The target is a DUF3077 domain-containing protein from Pseudomonas, and the sequence used here may represent just one domain of it. Its binding site combines one face of a helix with neighbouring strands and loops.

The target sequence is: MKLKTTGVATFACDTPKGKVELLRVMPGLAAEEVLQDVVKMLSCMTELTRRAMARPDDVEVLMRSGYYLNGMAKALVEDLLLGLHGESGATAH

The binder is a nanobody (VHH), which starts as: DVQLVESGGGLVQPGGSLRLSCAASESISNYLFLAWYRQGPGEQRELVAVIYKNGRTNYADSVKGRFTISRDNAKNMVYLLMSNLRPEDTAVYYCNRDGQKPWGQGTQVTVSS

The two are predicted to dock like this:
């Protein structure tokens, strides 16, 4: 069985009017490719955080960028977890 | 080993309503998510609805606007309120936490005239 995204999970973004479901995971994406992109997002977040600590004048833009990357990465992983079927006989599909 | 028990299924006419219940034998407050899945005849199990730890919900497009997932942490219960039921909603419905095994027996919902 190859795990794919369900397309149900969303990134809920904070706005002055409350949380808005800004982005939805597209269904049917291969888990391997999604996880590779998540690793890239996490690597970017590490670098953005490091630069924000070193650059007081840029902290807001760097942390805002990390906020969006974190939201997207979290939604992708949540969607993959939702897609785990858990059947012991999954190969019998 | 099953920690979650589904109930509330039955036979219902198209357009009808049912409320499914999922009883947990332990506190559900720390689960990442609780979700309802369904498996129709000859089909793969599919996600229907999810409620997250923080109370947010998401739904499959096929049920959005008709189904409502909710939880009661004090009673360790998760519910799926199904309205305006259609024949294609016929399936065994399963409650699950965090995508973990084992799955319960499920509860059968049959929508037929």
């Amino acid at each position: 069985m190859k795990l794919k995204t369900t397309g149900v999970a969303t990134f809920a973004c904070d706005t002055p009017k409350g949380k808005v479901e800004l982005l939805r995971v597209m269904p049917g994406l291969a888990a391997e490719e999604v996880l590779q992109d998540v690793v890239k997002m996490l690597s970017c977040m590490t670098e953005l955080t490091r630069r924000a600590m070193a650059r007081p004048d840029d902290v807001e833009v760097l942390m805002r960028s990390g906020y969006y990357l974190n939201g997207m990465a979290k939604a992708l992983v949540e969607d993959l977890l939702l897609g785990l079927h858990g059947e012991s006989g999954a190969t019998a599909h | 080993d099953v920690q979650l028990v589904e109930s509330g299924g039955g036979l219902v006419q198209p357009g009808g309503s049912l409320r499914l219940s999922c009883a947990a034998s332990e506190s559900i407050s720390n689960y990442l998510f609780l979700a309802w899945y369904r498996q129709g005849p000859g089909e793969q199990r599919e996600l229907v609805a999810v409620i997250y730890k923080n109370g947010r919900t998401n739904y499959a497009d096929s049920v959005k606007g008709r189904f409502t997932i909710s939880r009661d942490n004090a009673k360790n219960m998760v519910y799926l309120l199904m309205s305006n039921l259609r024949p294609e909603d016929t399936a065994v419905y399963y409650c699950n936490r965090d995508g973990q095994k084992p799955w319960g027996q499920g509860t059968q919902v049959t929508v037929s005239s």

Residues are numbered sequentially along each chain, without an antibody numbering scheme. In the starting model, binder Phe33, Tyr37, Leu47 and Val50 gather around Leu82 of the target helix, which also presents Lys74, Glu78, Leu81 and His85. Binder Arg56, Asn58 and Asp61 face a polar patch on the target strands, comprising Thr10, Glu21 and Arg24. All structures, and all effects on binding, are computational judgements of a predicted interface rather than measurements. Each trial modifies the best design so far, the incumbent, and is compared with it.

The first trial, F33P/A35N/Y52V/R56H, sharply decreases predicted affinity. It removes the CDR1 ring that rests on target Leu81 and Leu82, the CDR2 ring against target Glu78, and the CDR2 arginine that bonds to target Thr10 and Glu21. Binder Ala35 had only grazed target Leu82. The variant cannot be placed reliably, and no single change can be blamed.

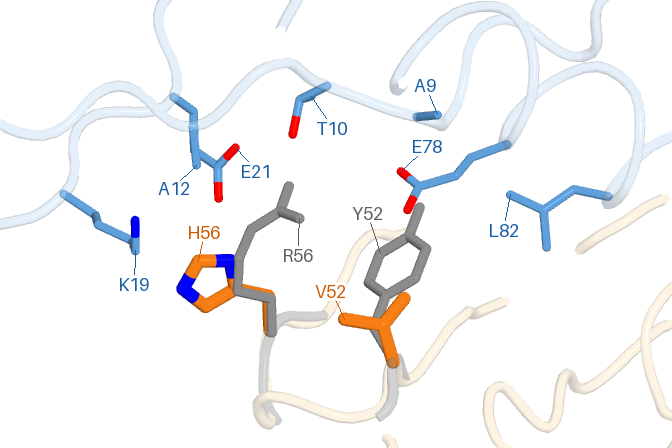
R56H and Y52V are laid onto the earlier pose near target Thr10, Glu21, Glu78 and Leu82, with old side chains gray, new ones orange and target residues blue. In every panel, a dashed line is a polar contact in that particular model; some don't hold up in repeat predictions, and the text doesn't count them.

With R56F/Y59M, both in CDR2, the modelled interaction becomes much weaker. Binder Tyr59 merely brushes target Val8, whereas binder Arg56 hydrogen-bonds to target Thr10, lies against Ala12 and forms a salt bridge with Glu21. Phenylalanine offers bulk without that polar chemistry, a plausible cause of the loss, although no dependable pose is available to inspect.

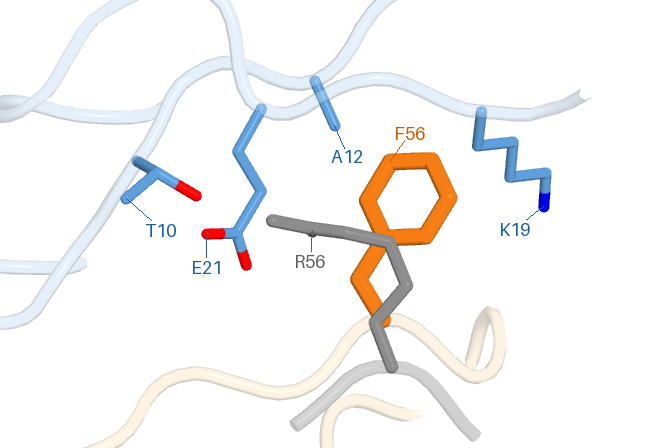
R56F is shown with target Thr10, Ala12, Lys19 and Glu21.

Y52S leaves predicted affinity essentially unchanged, and the starting design remains the incumbent. The small serine gives up the tyrosine's packing against target Glu78 and only skims Val8. As the pose shifts, binder Phe33 trades target Leu81 for Val8, Ala9 and Glu78, while binder Leu47 leaves target Thr6 and Val8. This rearrangement may compensate for the missing ring.

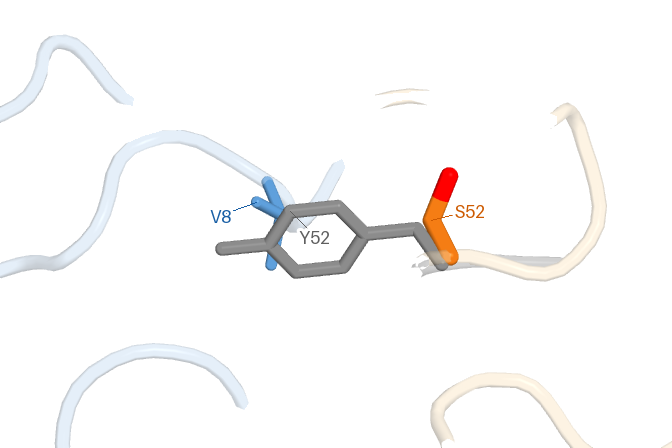
Y52S appears beside target Val8, with the old binder laid onto the new pose.

R56S alone greatly weakens the modelled interaction. Serine is uncharged and much shorter than the arginine that reaches target Thr10 and Glu21, and the binder no longer has a well-defined placement. The single change shows that binder Arg56 matters in this design, despite lying near the like charge of target Lys74.

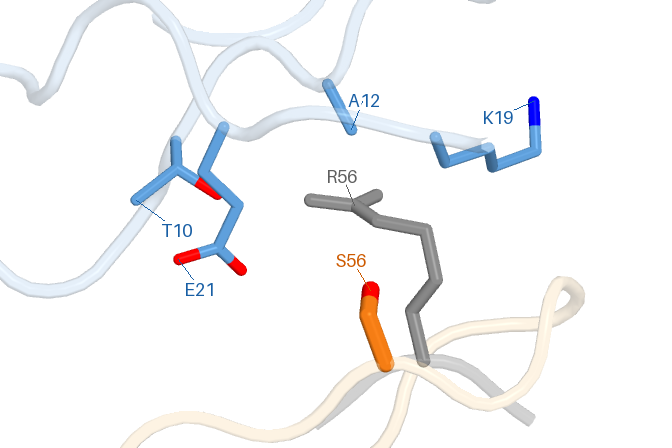
R56S is drawn against target Thr10, Ala12, Lys19 and Glu21.

Predicted affinity decreases with Y52H/R56K/T57I/K101N. Binder Thr57 had little contact with target Glu21, and binder Lys101 had no steady partner. Lysine at position 56 keeps the positive charge but lacks arginine's branched hydrogen-bonding group. Retained charge might explain why the loss is smaller than with serine, but the accompanying changes and an uncertain pose leave this open.

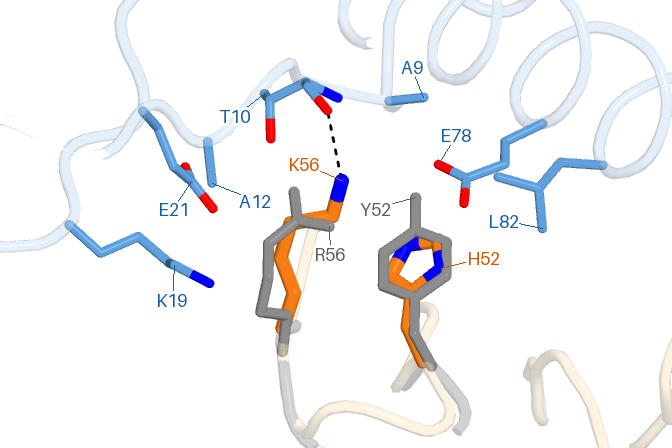
R56K and Y52H are shown near target Thr10, Glu21, Glu78 and Leu82.

The CDR3 change D98P strengthens the modelled interaction and is carried forward. The aspartate had no consistent target contact, whereas proline settles against target Leu82, and binder Phe33 gains packing against target Glu78. Replacing a charge with a compact nonpolar ring probably suits the neighbourhood of a leucine, and proline may also restrain the loop in a useful shape.

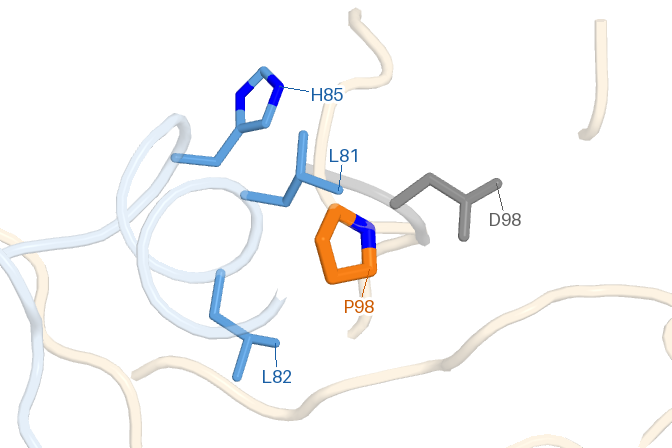
D98P is shown with target Leu81, Leu82 and His85.

On this new incumbent, Y52W/Y59T lowers predicted affinity. The tryptophan reaches target Leu82 as well as Glu78, while the threonine only brushes target Val8 and Arg24. The pose moves, creating salt bridges from binder Arg56 to target Glu78 and from binder Lys64 to target Glu21. However, Arg56 loses its hydrogen bond to the backbone of target Thr10, and binder Phe33 exchanges target Glu78 and Leu81 for His85. The gains apparently do not repay the losses.

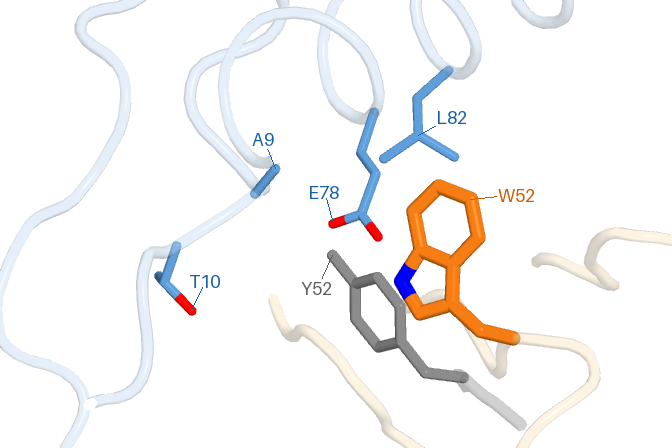
Y52W is drawn with target Ala9, Thr10, Glu78 and Leu82.

The modelled interaction gets weaker with F33W. Tryptophan touches target Glu78, Leu81 and Leu82 just as phenylalanine does, but binder Tyr52 loses its packing against Glu78. The larger ring therefore seems to disturb a neighbour without finding a new partner of its own.

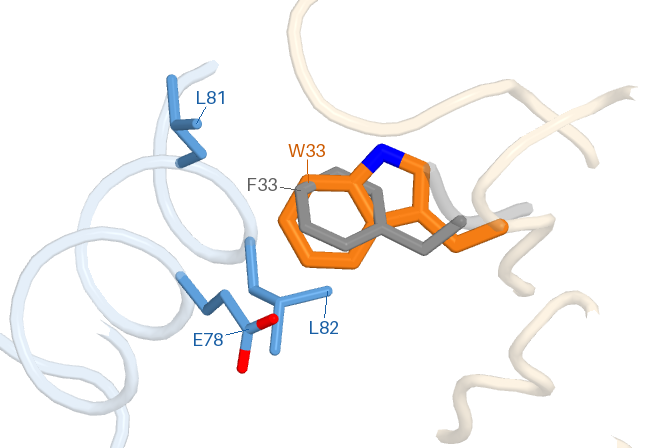
F33W appears against target Glu78, Leu81 and Leu82.

N96Y/P98R brings a large decrease in predicted affinity. Binder Asn96 had no lasting target contact, but binder Pro98 lay against target Leu82. Both CDR3 positions now carry bulky side chains, one of them charged, and no credible pose emerges. Crowding or loss of the proline could be responsible.

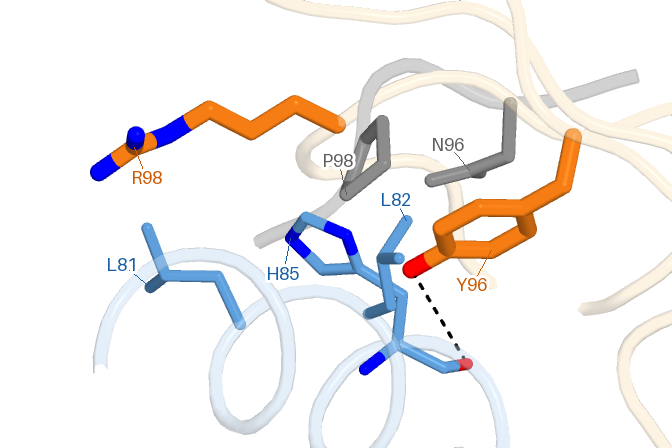
P98R and N96Y are shown near target Leu81, Leu82 and His85.

P98M by itself makes the modelled interaction far weaker. Methionine could in principle replace proline's nonpolar contact with target Leu82, yet the complex becomes poorly defined. Hydrophobicity alone thus appears insufficient at binder position 98, which suggests that proline's compact shape or backbone constraint is the useful property.

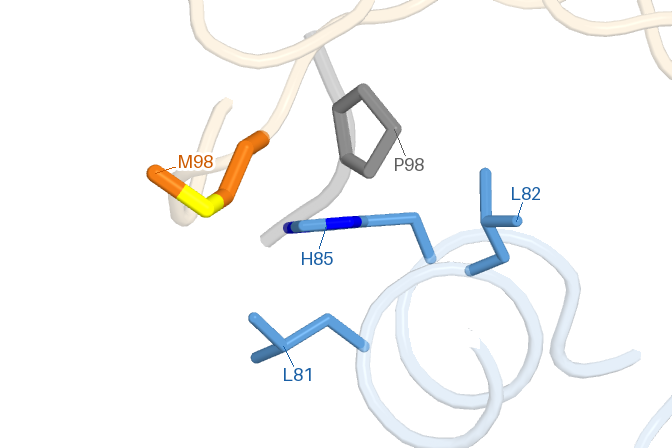
P98M is drawn beside target Leu81, Leu82 and His85.

N30S/Y52W/Y59T/N96T increases predicted affinity, and this variant becomes the incumbent. Binder Thr96 makes a hydrogen bond to target His85 that the asparagine lacked, and binder Trp52 spans target Glu78 and Leu82. In the shifted pose, binder Arg56 gives up its hydrogen bonds to target Thr10 and pairs with Glu78, binder Phe33 moves from target Glu78 to His85, and binder Asn58 gains target Ala9.

Because Y52W/Y59T alone was unfavorable on the same background, the difference lies with N30S, N96T or their interplay with that pair. Thr96 is the likelier contributor, since Ser30 has no steady target contact, but neither change is tested separately.

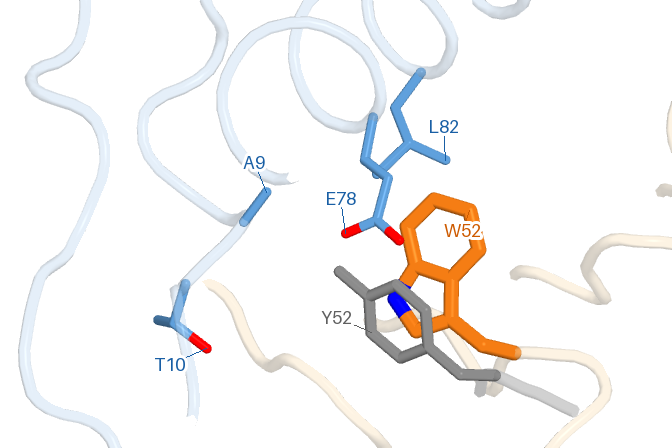
Y52W is shown among target Ala9, Thr10, Glu78 and Leu82.

After V50M in CDR2, predicted affinity falls steeply. Valine belongs to the cluster around target Leu82, and the methionine variant yields no trustworthy pose. Both residues are nonpolar, so the likely problem is shape, with a long side chain entering a space suited to a short, branched one.

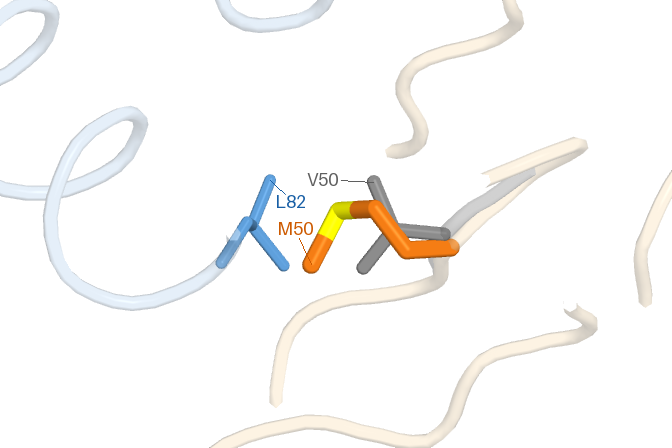
V50M is shown next to target Leu82.

L32Y/W52G/R97G/P102A leaves the modelled interaction much weaker. The changes strip away the tryptophan covering target Glu78 and Leu82 and enlarge a residue that scarcely met target Leu81. Binder Arg97 bonds to target His85 through its backbone, which glycine retains, although this change and the loss of binder Pro102 might loosen CDR3. The placement is unreliable and the effects cannot be separated.

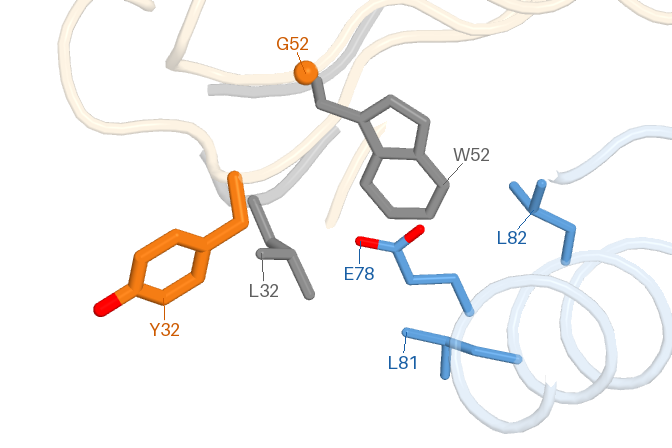
W52G and L32Y are laid onto the earlier pose beside target Glu78, Leu81 and Leu82.

F33I causes a large drop in predicted affinity. In the incumbent, the phenyl ring lies against target Leu81, Leu82 and His85, while with isoleucine the binder has no convincing position. Together with the earlier tryptophan result, this suggests that the helix surface suits a flat ring of about phenylalanine's size.

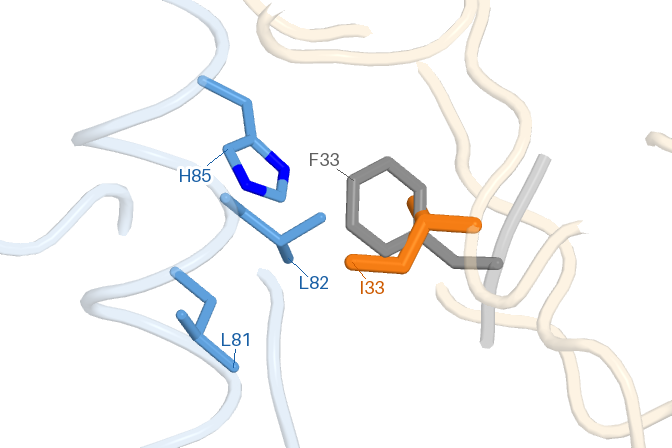
F33I appears with target Leu81, Leu82 and His85.

With R56D/N58L/P98Q/G99T, the modelled interaction weakens severely. Aspartate puts a negative charge where arginine paired with target Glu78, and leucine cannot reproduce the asparagine side chain's hydrogen bonding at target Thr10. Binder Pro98 and Gly99 by now only graze target His85, but may still shape CDR3. Any of these changes could contribute, and no clear pose distinguishes them.

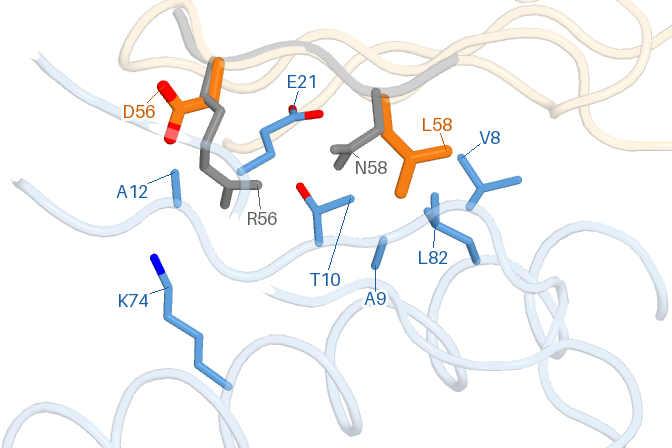
N58L and R56D are laid onto the earlier pose near target Val8, Thr10, Glu21 and Lys74.

Predicted affinity is far lower for F33Y/R56S. The pair adds a hydroxyl to the ring facing target Leu81, Leu82 and His85, and removes the salt bridge to target Glu78, leaving the pose unresolved. R56S was already damaging in the starting design, so this trial cannot establish whether tyrosine is tolerated at position 33.

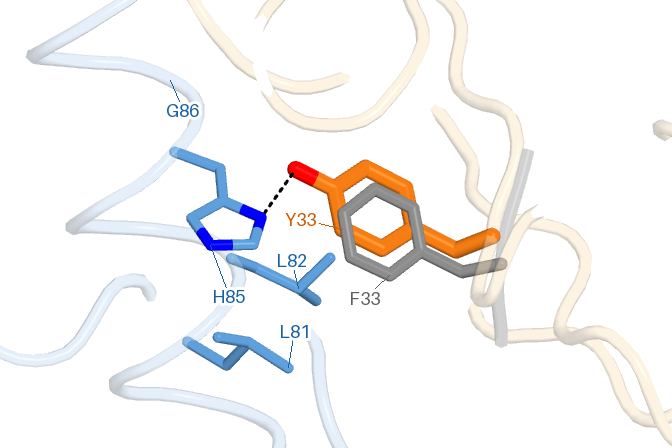
F33Y is drawn with target Leu81, Leu82, His85 and Gly86.

L34V/N54D makes the modelled interaction stronger, and both changes are kept. CDR1 position 34 has no steady target contact before or after, while Asp54 in CDR2 comes just within reach of target Lys74, where opposite charges may help. Elsewhere, binder Asn58 gains a hydrogen bond to target Glu21, binder Tyr94 meets target Thr91, and binder Trp103 bonds backbone to backbone with target Ala90. Binder Phe33 loses target Leu81. The local contacts do not explain these wider adjustments or show which change is responsible.

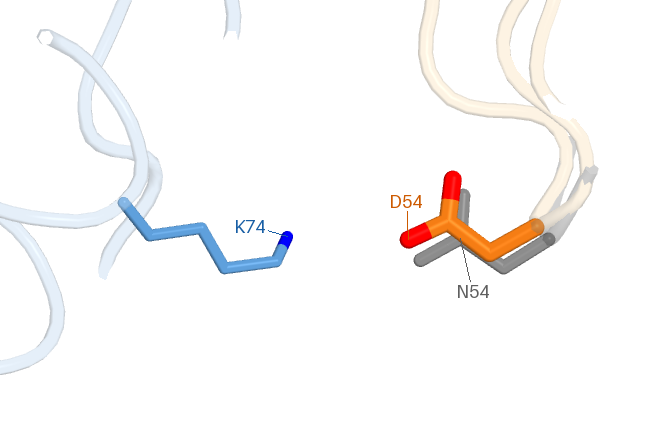
N54D is shown near target Lys74.

N58S/T59L decreases predicted affinity and is not retained. Serine still rests against target Val8, but loses the asparagine's packing against target Ala9 and its hydrogen bonds to Thr10 and Glu21. Binder position 59 makes only glancing contact with Val8 either way, so shortening residue 58 is the more probable cause.

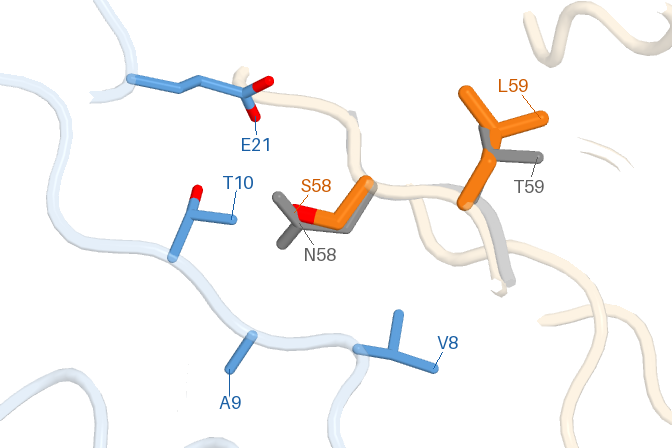
N58S and T59L are drawn with target Val8, Ala9, Thr10 and Glu21.

The best design overall carries N30S/L34V/Y52W/N54D/Y59T/N96T/D98P. Its modelled interaction is far stronger than that of the starting nanobody, and its interface is predicted with confidence.

Its sequence is: DVQLVESGGGLVQPGGSLRLSCAASESISSYLFVAWYRQGPGEQRELVAVIWKDGRTNTADSVKGRFTISRDNAKNMVYLLMSNLRPEDTAVYYCTRPGQKPWGQGTQVTVSS

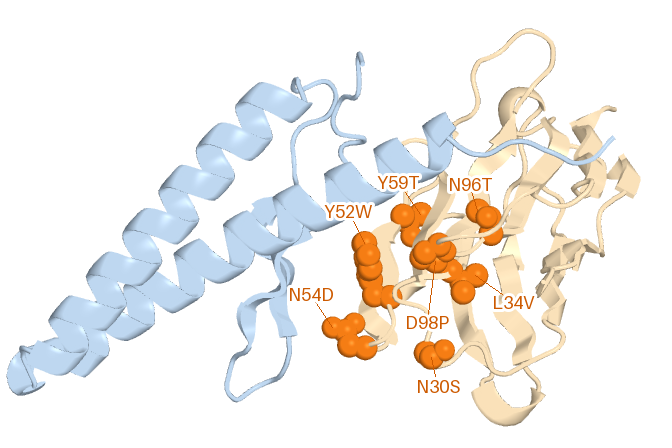
The whole final complex is shown with the target pale blue, the binder pale orange and the side chains that differ from the start as orange spheres.

For this target, the predictions favor a closely fitted nonpolar surface around Leu82, built from binder Phe33, Leu47, Val50 and Trp52, with binder Tyr37 hydrogen-bonding to that leucine's backbone. Position 33 does best with phenylalanine and position 50 with the short, branched valine, among the residues tried. Position 52 depends on context: serine is tolerated in the starting design, and tryptophan is part of a gain only when N30S/N96T accompanies it.

Around this core, the predictions favor a long, positive arginine at binder position 56, paired with a target glutamate, and an asparagine at 58 that can hydrogen-bond to target Thr10 and Glu21. Binder Asp61 complements target Arg24. In CDR3, proline is preferred at 98, while the small, polar Thr96 and the backbone of Arg97 engage target His85. Binder Arg45, Tyr94, Pro102 and Trp103 extend the interface along target Gly86 to Ala92, although their contributions are not tested individually.

The changes to avoid, on the same computed evidence, are removing Arg56, placing tryptophan or isoleucine at 33, putting methionine at 50 or 98, and probably giving up the amide at 58. Even where the target surface is hydrophobic, predicted affinity appears to depend more on a side chain's fit than on added nonpolar bulk.